User: How can an antibody grip a surface that mixes aromatic rings, a hydrophobic patch, exposed backbone and positive charges? The target is a dynein light chain from Alveolata.

Target sequence: MESKDGKNAKIVIRNQEMPEDMRKDAEEQATKAVEMYKHVRDIADHIRRFFDSKHQPTWNCIVGRYFGSKVTYESKRYIYFSIGQLSVLLWRCA

Starting Fv: VH: EVQLVESGAEVKKPGSSVKVSCKASGGSFSFSIITWVRQAPGQGLEWVGGFFVILGTANYAQKFQGRVTITADESTSTAYMELTSLTSEDTAVYYCARIDVQSDEFNFPWGQGTLVTVSS VL: DIQLTQSPSSLSASVGDRVTITCQASQDTEGILNWYQQKPGKAPNLLIYDADNLQTGVPSRFRGSGSGTDFTFTISSLQPEDIATYYCQQFDESILTFGQGTRLEIK

Predicted complex (target, then binder):
């Protein structure tokens, strides 16, 4: 049974092209954000801000349910994963 | 309070095309996936495809690949499904439905349906 | 592609009966399975979302349960207005899949 709000939830990578250090950051920040924020918009904004700060702007992040997507992204700057029932799409455009 | 209003019923000849519209009111259209589902007379529900508005990306059921195009116009909050090369097997009610990706609560409203009749 | 198989395809029951419909997925749905009621000439109406959550305004006699690949929909005491076709539905990312439907009639 997957958590609806992502708290204490398993992370599953769906698709990615991202260095290991960035992938670990994405997982860690998603885990933190679901504990810190109630609304998916705020969760997405937290992850986006972290990546803009640590991994050079400009990152985009969508958090929600019931979506999968393809986006145009900069090489090695894309991850799509779930945390519980929440999907996280994180990418940077060139 | 999201409402979806579809365009009116259509009668088409085999080999022609139909374009059904779905106007959304309320909620965030940009963070919507607009989904199309059809139902032939006496049959079950069949997914046609969907369009993720903010990303501008579409996904289609394999059965409809090459014949269907789903688009959206953000300025009018309206989605469109165009189906080409119609046959009598395409006679169905076509529903649009909306998923708000950013909603904290699940909400999946459906339009009233558009009857498309394909006959010679 | 996830396939959903409902059982039974149709049934008749009396007012007051407990009705059970099952939905089996070919792959783990991760708890994302919904149940709809469709009355003749109407759009499908969501009753249960994410396996066991009752949609706002839906009578409490409707219940959903299950996880993984096996899901159950129950009407605890059938009412005359419950005559309809019932569908299970799941999401695989943005791909929707529906069960074939279960037609419920009142004896």
């Amino acid at each position: 049974m997957e958590s609806k709000d992502g708290k204490n939830a398993k992370i599953v990578i769906r698709n990615q092209e991202m260095p290991e250090d960035m992938r670990k950051d994405a997982e860690e920040q998603a885990t933190k954000a679901v504990e810190m924020y109630k609304h998916v918009r705020d969760i997405a904004d937290h992850i986006r801000r972290f990546f803009d700060s640590k991994h050079q702007p400009t990152w985009n992040c969508i958090v929600g349910r019931y979506f999968g997507s393809k986006v145009t992204y900069e090489s090695k700057r894309y991850i799509y994963f779930s945390i519980g029932q929440l999907s996280v799409l994180l990418w940077r455009c060139a | 309070e999201v409402q979806l209003v579809e365009s009116g019923a259509e009668v088409k000849k085999p080999g022609s095309s139909v374009k059904v519209s779905c106007k959304a009111s309320g909620g965030s259209f940009s963070f919507s996936i607009i989904t199309w589902v059809r139902q032939a007379p006496g049959q079950g529900l069949e997914w046609v495809g969907g369009f993720f508005v903010i990303l501008g990306t579409a996904n289609y059921a394999q059965k409809f690949q090459g014949r269907v195009t789903i688009t959206a116009d953000e300025s009018t909050s309206t989605a469109y499904m165009e189906l080409t090369s119609l046959t009598s097997e395409d006679t169905a009610v076509y529903y649009c439905a909306r998923i708000d990706v950013q909603s904290d609560e699940f909400n999946f409203p459906w339009g009233q349906g558009t009857l498309v009749t394909v006959s010679s | 592609d996830i396939q959903l198989t409902q059982s039974p395809s149709s049934l008749s029951a009396s007012v007051g009966d407990r009705v059970t419909i099952t939905c089996q997925a070919s792959q783990d749905t991760e708890g994302i399975l919904n149940w709809y009621q469709q009355k003749p000439g109407k759009a499908p109406n969501l009753l249960i979302y994410d396996a066991d959550n009752l949609q706002t305004g839906v009578p409490s006699r409707f219940r959903g349960s299950g996880s993984g690949t096996d899901f159950t929909f129950t009407i605890s005491s059938l009412q005359p207005e419950d005559i309809a076709t019932y569908y299970c539905q799941q999401f695989d990312e943005s791909i929707l899949t529906f069960g074939q439907g279960t037609r419920l009639e009142i004896k």

Reply: It has to cover the nonpolar groups while finding partners for the polar ones it buries. Initially, VH I33, F52 and V101 surround target F67, while VH F106 and VL I32 and F91 meet target Y66. Numbering is sequential along each chain. All structures and outcomes here are computed rather than measured, with each substitution judged by how a structure predictor scores the interface.

User: What do VH V101L and VL D50G do in the opening round?

Reply: Predicted affinity falls sharply. In the parent sequence, VH V101 rests against target F67 and VL D50 hydrogen-bonds to target Y66. The variant cannot be placed reliably, and neither substitution can be blamed alone.

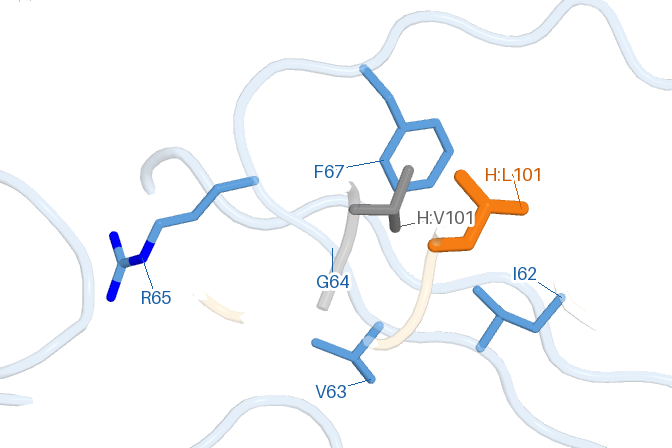
VH V101L near target R65 and F67, with the old side chain gray, the new one orange and target residues blue. Only one of the repeated predictions is pictured each time, with dashes for its possible hydrogen bonds; the description keeps to bonds found in a majority of the models.

User: And VH F52Y with VL G31Y?

Reply: The pair is predicted to bind far worse. VH F52 lies against target F67, whereas VL G31 has no steady partner. The added hydroxyl or the new ring may be hard to accommodate, but there is no dependable pose to check.

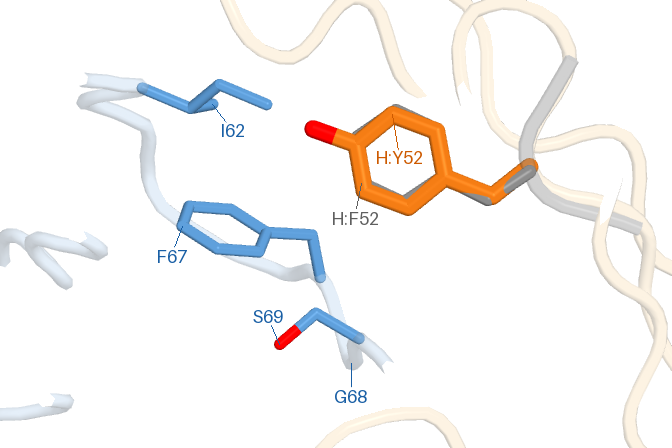
VH F52Y beside target I62, F67 and G68.

User: What about VH D104Q and VL E93Y?

Reply: That variant is far inferior by the score. VH D104 hydrogen-bonds to target H39 and the V40 backbone, and VL E93 grazes target Y66, F67, G68 and Y80. Both carboxylates go, and the new contacts are uncertain.

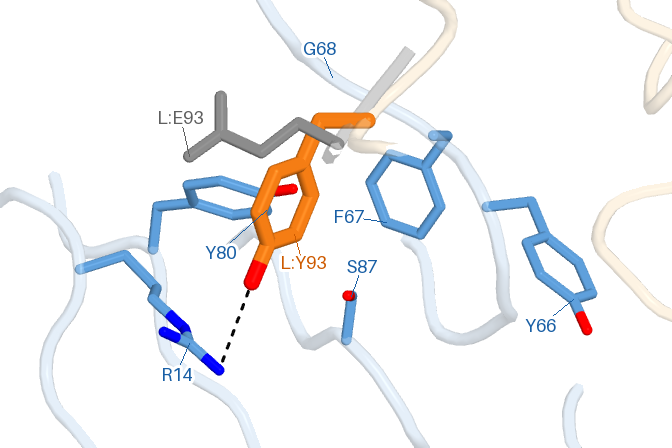
VL E93Y near target Y66, G68 and Y80.

User: How do VH F52V and F106Y fare?

Reply: Predicted affinity drops steeply, with no trustworthy pose. The original phenylalanines cover target F67 and Y66 respectively, so both aromatic contacts may be disturbed at once.

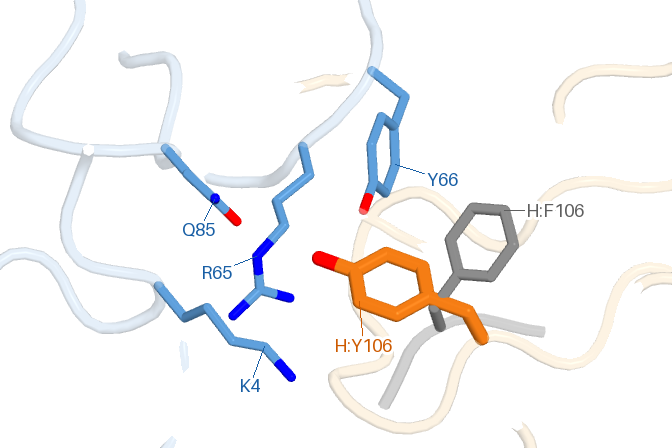
VH F106Y, overlaid on the earlier design's pose, near target R65 and Y66.

User: What does VL D50M do alone?

Reply: It is predicted to bind worse. This CDR-L2 residue gives up its hydrogen bond to target Y66 and only brushes target R65 and Q85, suggesting that the aspartate's polar group is useful.

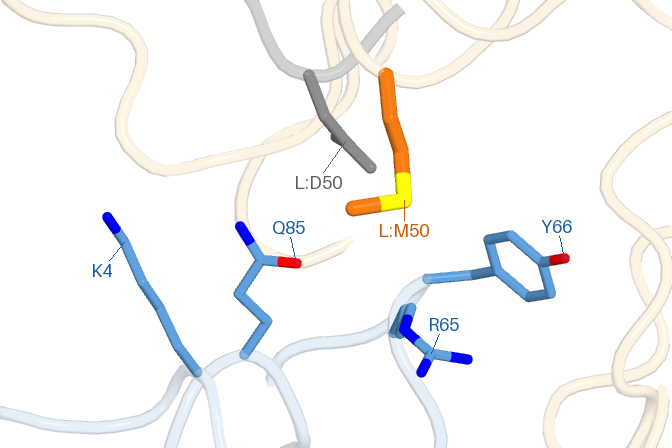
VL D50M among target K4, R65, Y66 and Q85.

User: And VH V101T, in CDR-H3?

Reply: Predicted affinity is about level, so the parent sequence is still the starting one. Threonine keeps the contact with target F67 and adds a backbone hydrogen bond to target R65. VH Q102 and S103 also gain hydrogen bonds, perhaps offset by VH D104 losing contacts at target H39 and V40.

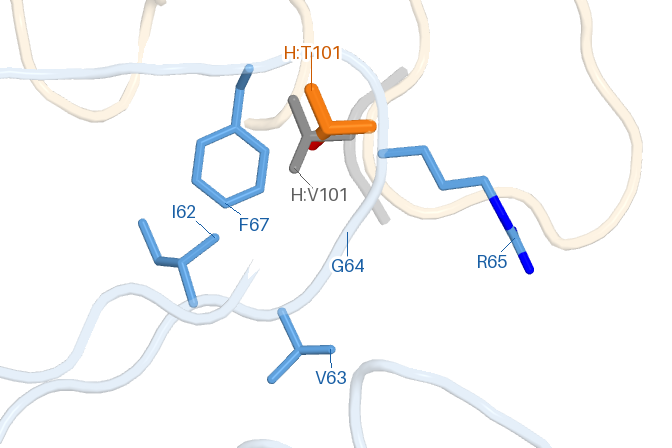
VH V101T alongside target V63, R65 and F67.

User: What comes of combining VH F52L, T57N and V101I?

Reply: Predicted affinity rises, and this becomes the parent sequence. VH L52 and I101 still press on target F67, with I101 adding a backbone bond to target R65. Where VH T57 only skims the target, asparagine lies against target K70 and hydrogen-bonds to its backbone.

Packing also spreads to target I62, S69 and V40 through VH I54, L55 and Q102, although VH D104 loses contacts as in the previous round. The broader CDR-H2 contact may explain the gain, but no substitution is isolated.

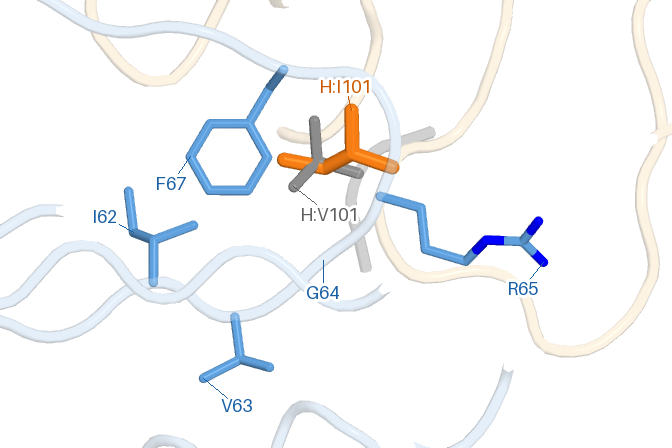
VH V101I next to target I62, R65 and F67.

User: What about VH Q102E with VL F91I?

Reply: The pair is superior by the score and is carried forward. VH Q102 touches target V40 and bonds to the V63 backbone. Glutamate keeps the former contact and forms a salt bridge with target R41, which VH F31 now also meets. VL I91 covers target Y66 as phenylalanine does. Charge pairing is a plausible cause, though the two effects are not separated.

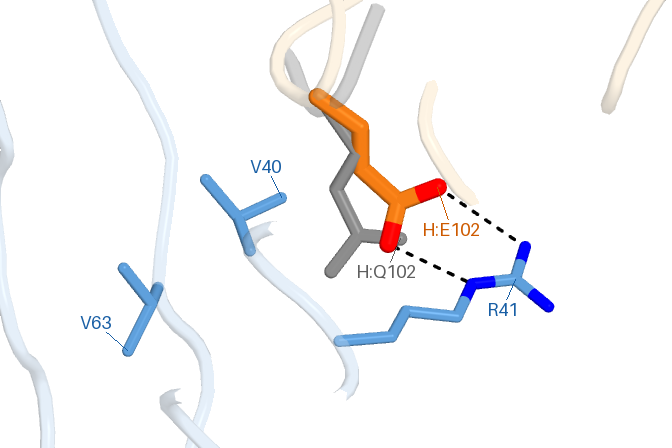
VH Q102E with target V40, R41 and V63.

User: How does VL I32T, in CDR-L1, compare?

Reply: It scores about the same and is not kept. Threonine, branched like isoleucine, still sits against target Y66, and a new salt bridge from VL D92 to target R14 brings no evident net benefit.

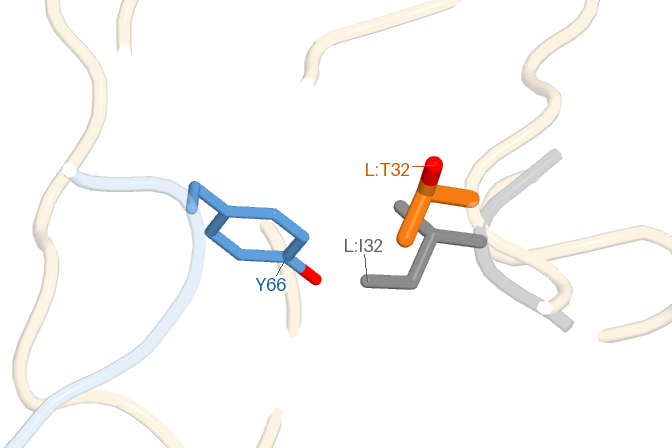
VL I32T beside target Y66.

User: And VH E102P?

Reply: Predicted affinity falls a long way, and no reliable complex emerges. Proline cannot form the salt bridge to target R41. It also lacks a backbone NH and restricts the loop, so charge and shape may both contribute.

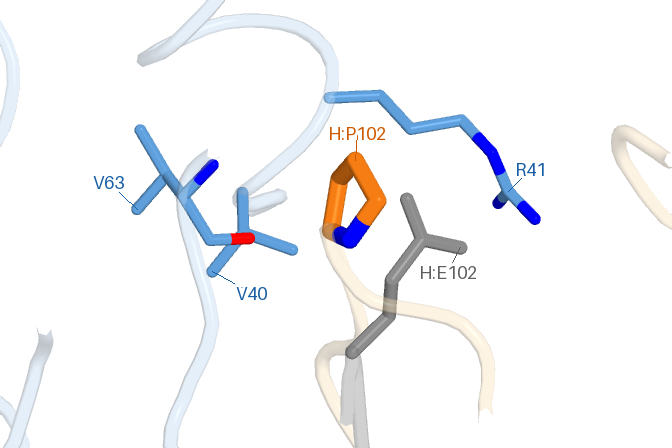
VH E102P near target V40, R41 and V63.

User: What does VH F108M do?

Reply: It is predicted to bind better and joins the parent sequence. Neither side chain at this CDR-H3 position touches the target steadily, so the contacts do not explain the gain.

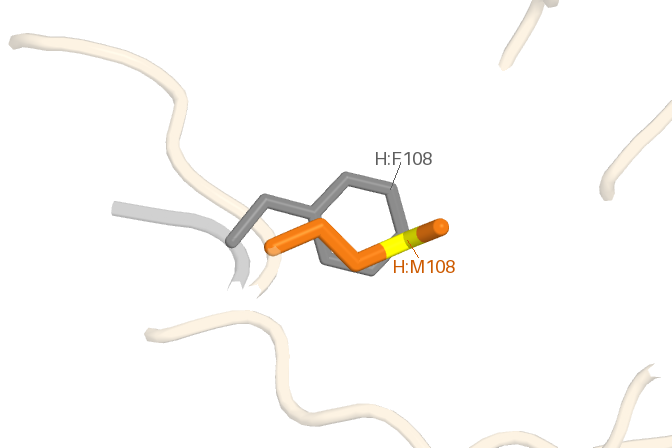
VH F108M, with no target residue close enough to draw.

User: What happens with VH L55T and S103P?

Reply: The result is inferior by the score. VH L55 spans target I62, S69, V71 and W91; threonine hydrogen-bonds to S69 but no longer reaches I62 or W91. Proline loses the backbone bond from VH S103 to target R65. Reduced hydrophobic coverage or the missing bond could be responsible.

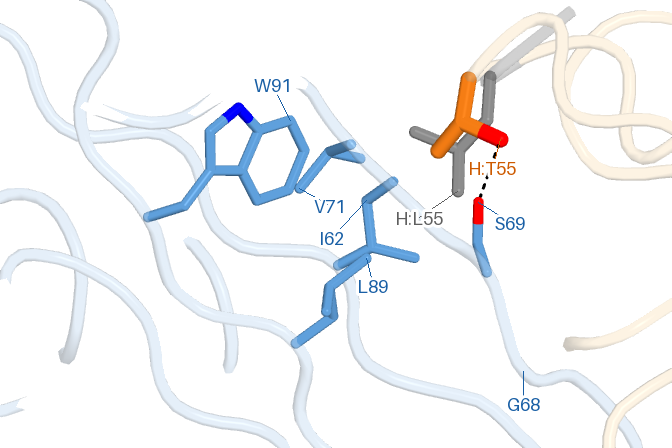
VH L55T among target I62, S69, V71 and W91.

User: And VH I101V, D104F and F106E together?

Reply: They are predicted to bind much worse. Valine keeps isoleucine's contacts, and VH F104 trades a backbone bond to target K4 for packing against target K4, R65 and L86. Glutamate at VH 106 abandons target Y66, while VH E102 and S103 lose their backbone bonds to target R65. The new contacts apparently cannot make up for a looser hold on this loop.

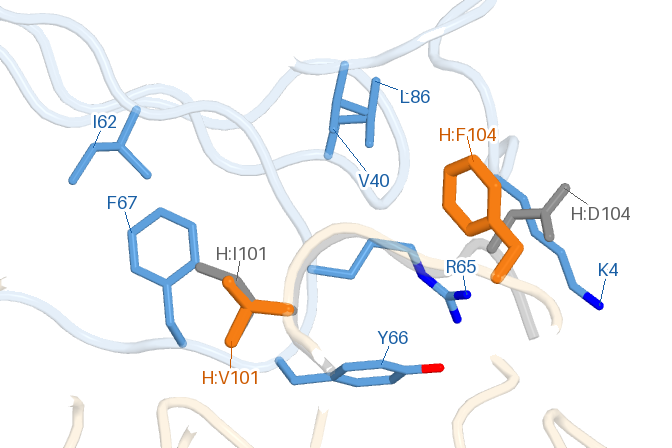
VH I101V and D104F near target K4, R65, F67 and L86.

User: What about VH N57Y with VL I32Y and E93Q?

Reply: There is a large fall in predicted affinity. In the parent sequence, VH N57 bonds to the target K70 backbone, VL I32 meets target Y66, and VL E93 pairs with the Y66 backbone while touching target G68 and Y80. Two tyrosines might crowd these places, but the pose is too uncertain to tell.

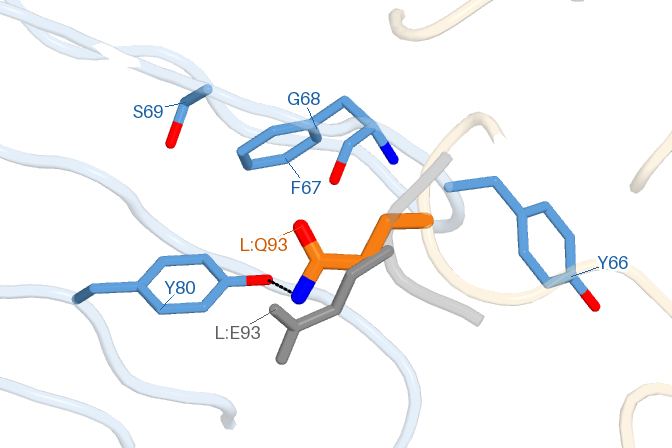
VL E93Q beside target Y66, G68 and Y80.

User: How do VH I54Y and N59Q turn out?

Reply: By the score they are far inferior. Tyrosine retains the contact with target I62, reaches F67 and bonds to the G68 backbone, while VH 59 stays out of contact. However, VH I33 and L52 lose target F67, and VL I91 loses target Y66. The larger ring may displace established packing.

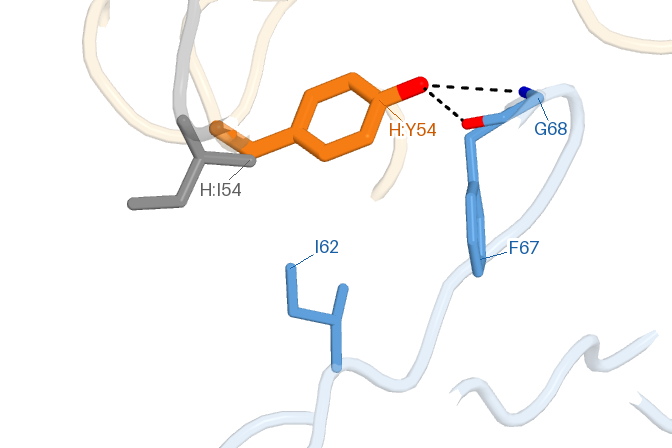
VH I54Y with target I62, F67 and G68.

User: And VH I101N with the framework substitution VL Y49Q?

Reply: Predicted affinity falls heavily. Asparagine still touches target F67 but loses the backbone bond to target R65, as does VH E102. Glutamine loses the faint contact of VL Y49 with target K4. Valine, threonine and isoleucine at VH 101 can all support that backbone bond, so beta branching may help shape the loop, though the VL change clouds the inference.

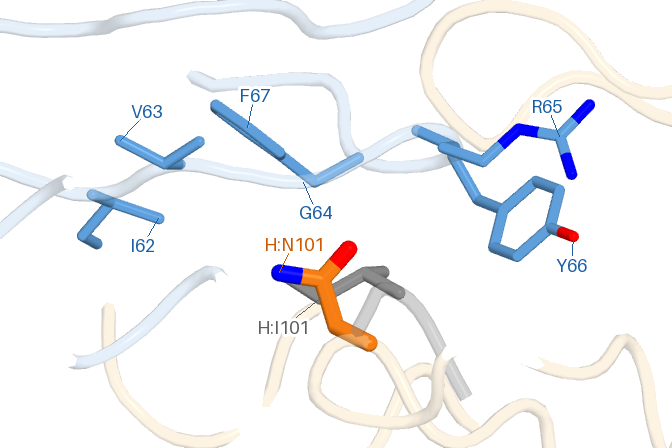
VH I101N near target R65, Y66 and F67.

User: Which design is best overall, and what does this target want?

Reply: The best carries VH F52L, T57N, V101I, Q102E and F108M with VL F91I. It is predicted to bind far better than the start, with a confidently modelled interface.

Final Fv: VH: EVQLVESGAEVKKPGSSVKVSCKASGGSFSFSIITWVRQAPGQGLEWVGGFLVILGNANYAQKFQGRVTITADESTSTAYMELTSLTSEDTAVYYCARIDIESDEFNMPWGQGTLVTVSS VL: DIQLTQSPSSLSASVGDRVTITCQASQDTEGILNWYQQKPGKAPNLLIYDADNLQTGVPSRFRGSGSGTDFTFTISSLQPEDIATYYCQQIDESILTFGQGTRLEIK

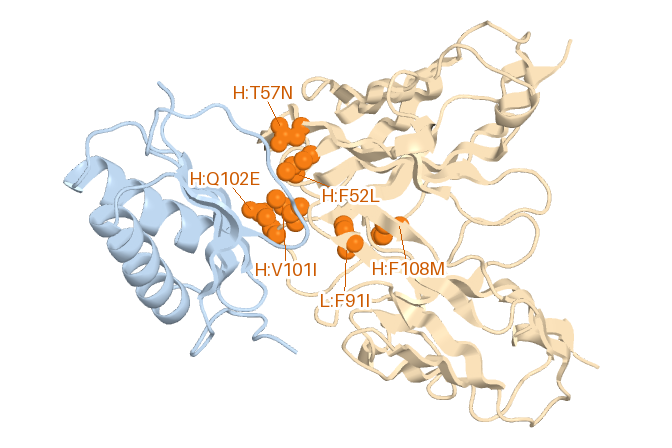
The whole final complex, with the target pale blue, the binder pale orange and side chains that differ from the start as orange spheres.

The predictions favor nonpolar cover for two target rings: VH I33, L52 and I101 around F67, and VH F106 with VL I32 and I91 around Y66, where threonine is tolerated at VL 32. Aliphatic VH I54 and L55 suit the patch formed by target I62, V71 and W91.

Around that core, they favor acidic side chains facing positive charges, with VH E102 at target R41, VL D50 at target K4 and VL E30 at target R14. Hydrogen bonds complete the fit, from VH N57 to target K70, the CDR-H3 backbone to target R65, and VL E93 and S94 to the target Y66 backbone. Methionine is preferred at VH 108 for reasons the contacts leave open.

They disfavor proline at VH 102 and methionine at VL 50. Less certainly, because these substitutions come in combinations, they argue against new tyrosines around the aromatic core and against polar replacements for VH L55 or F106.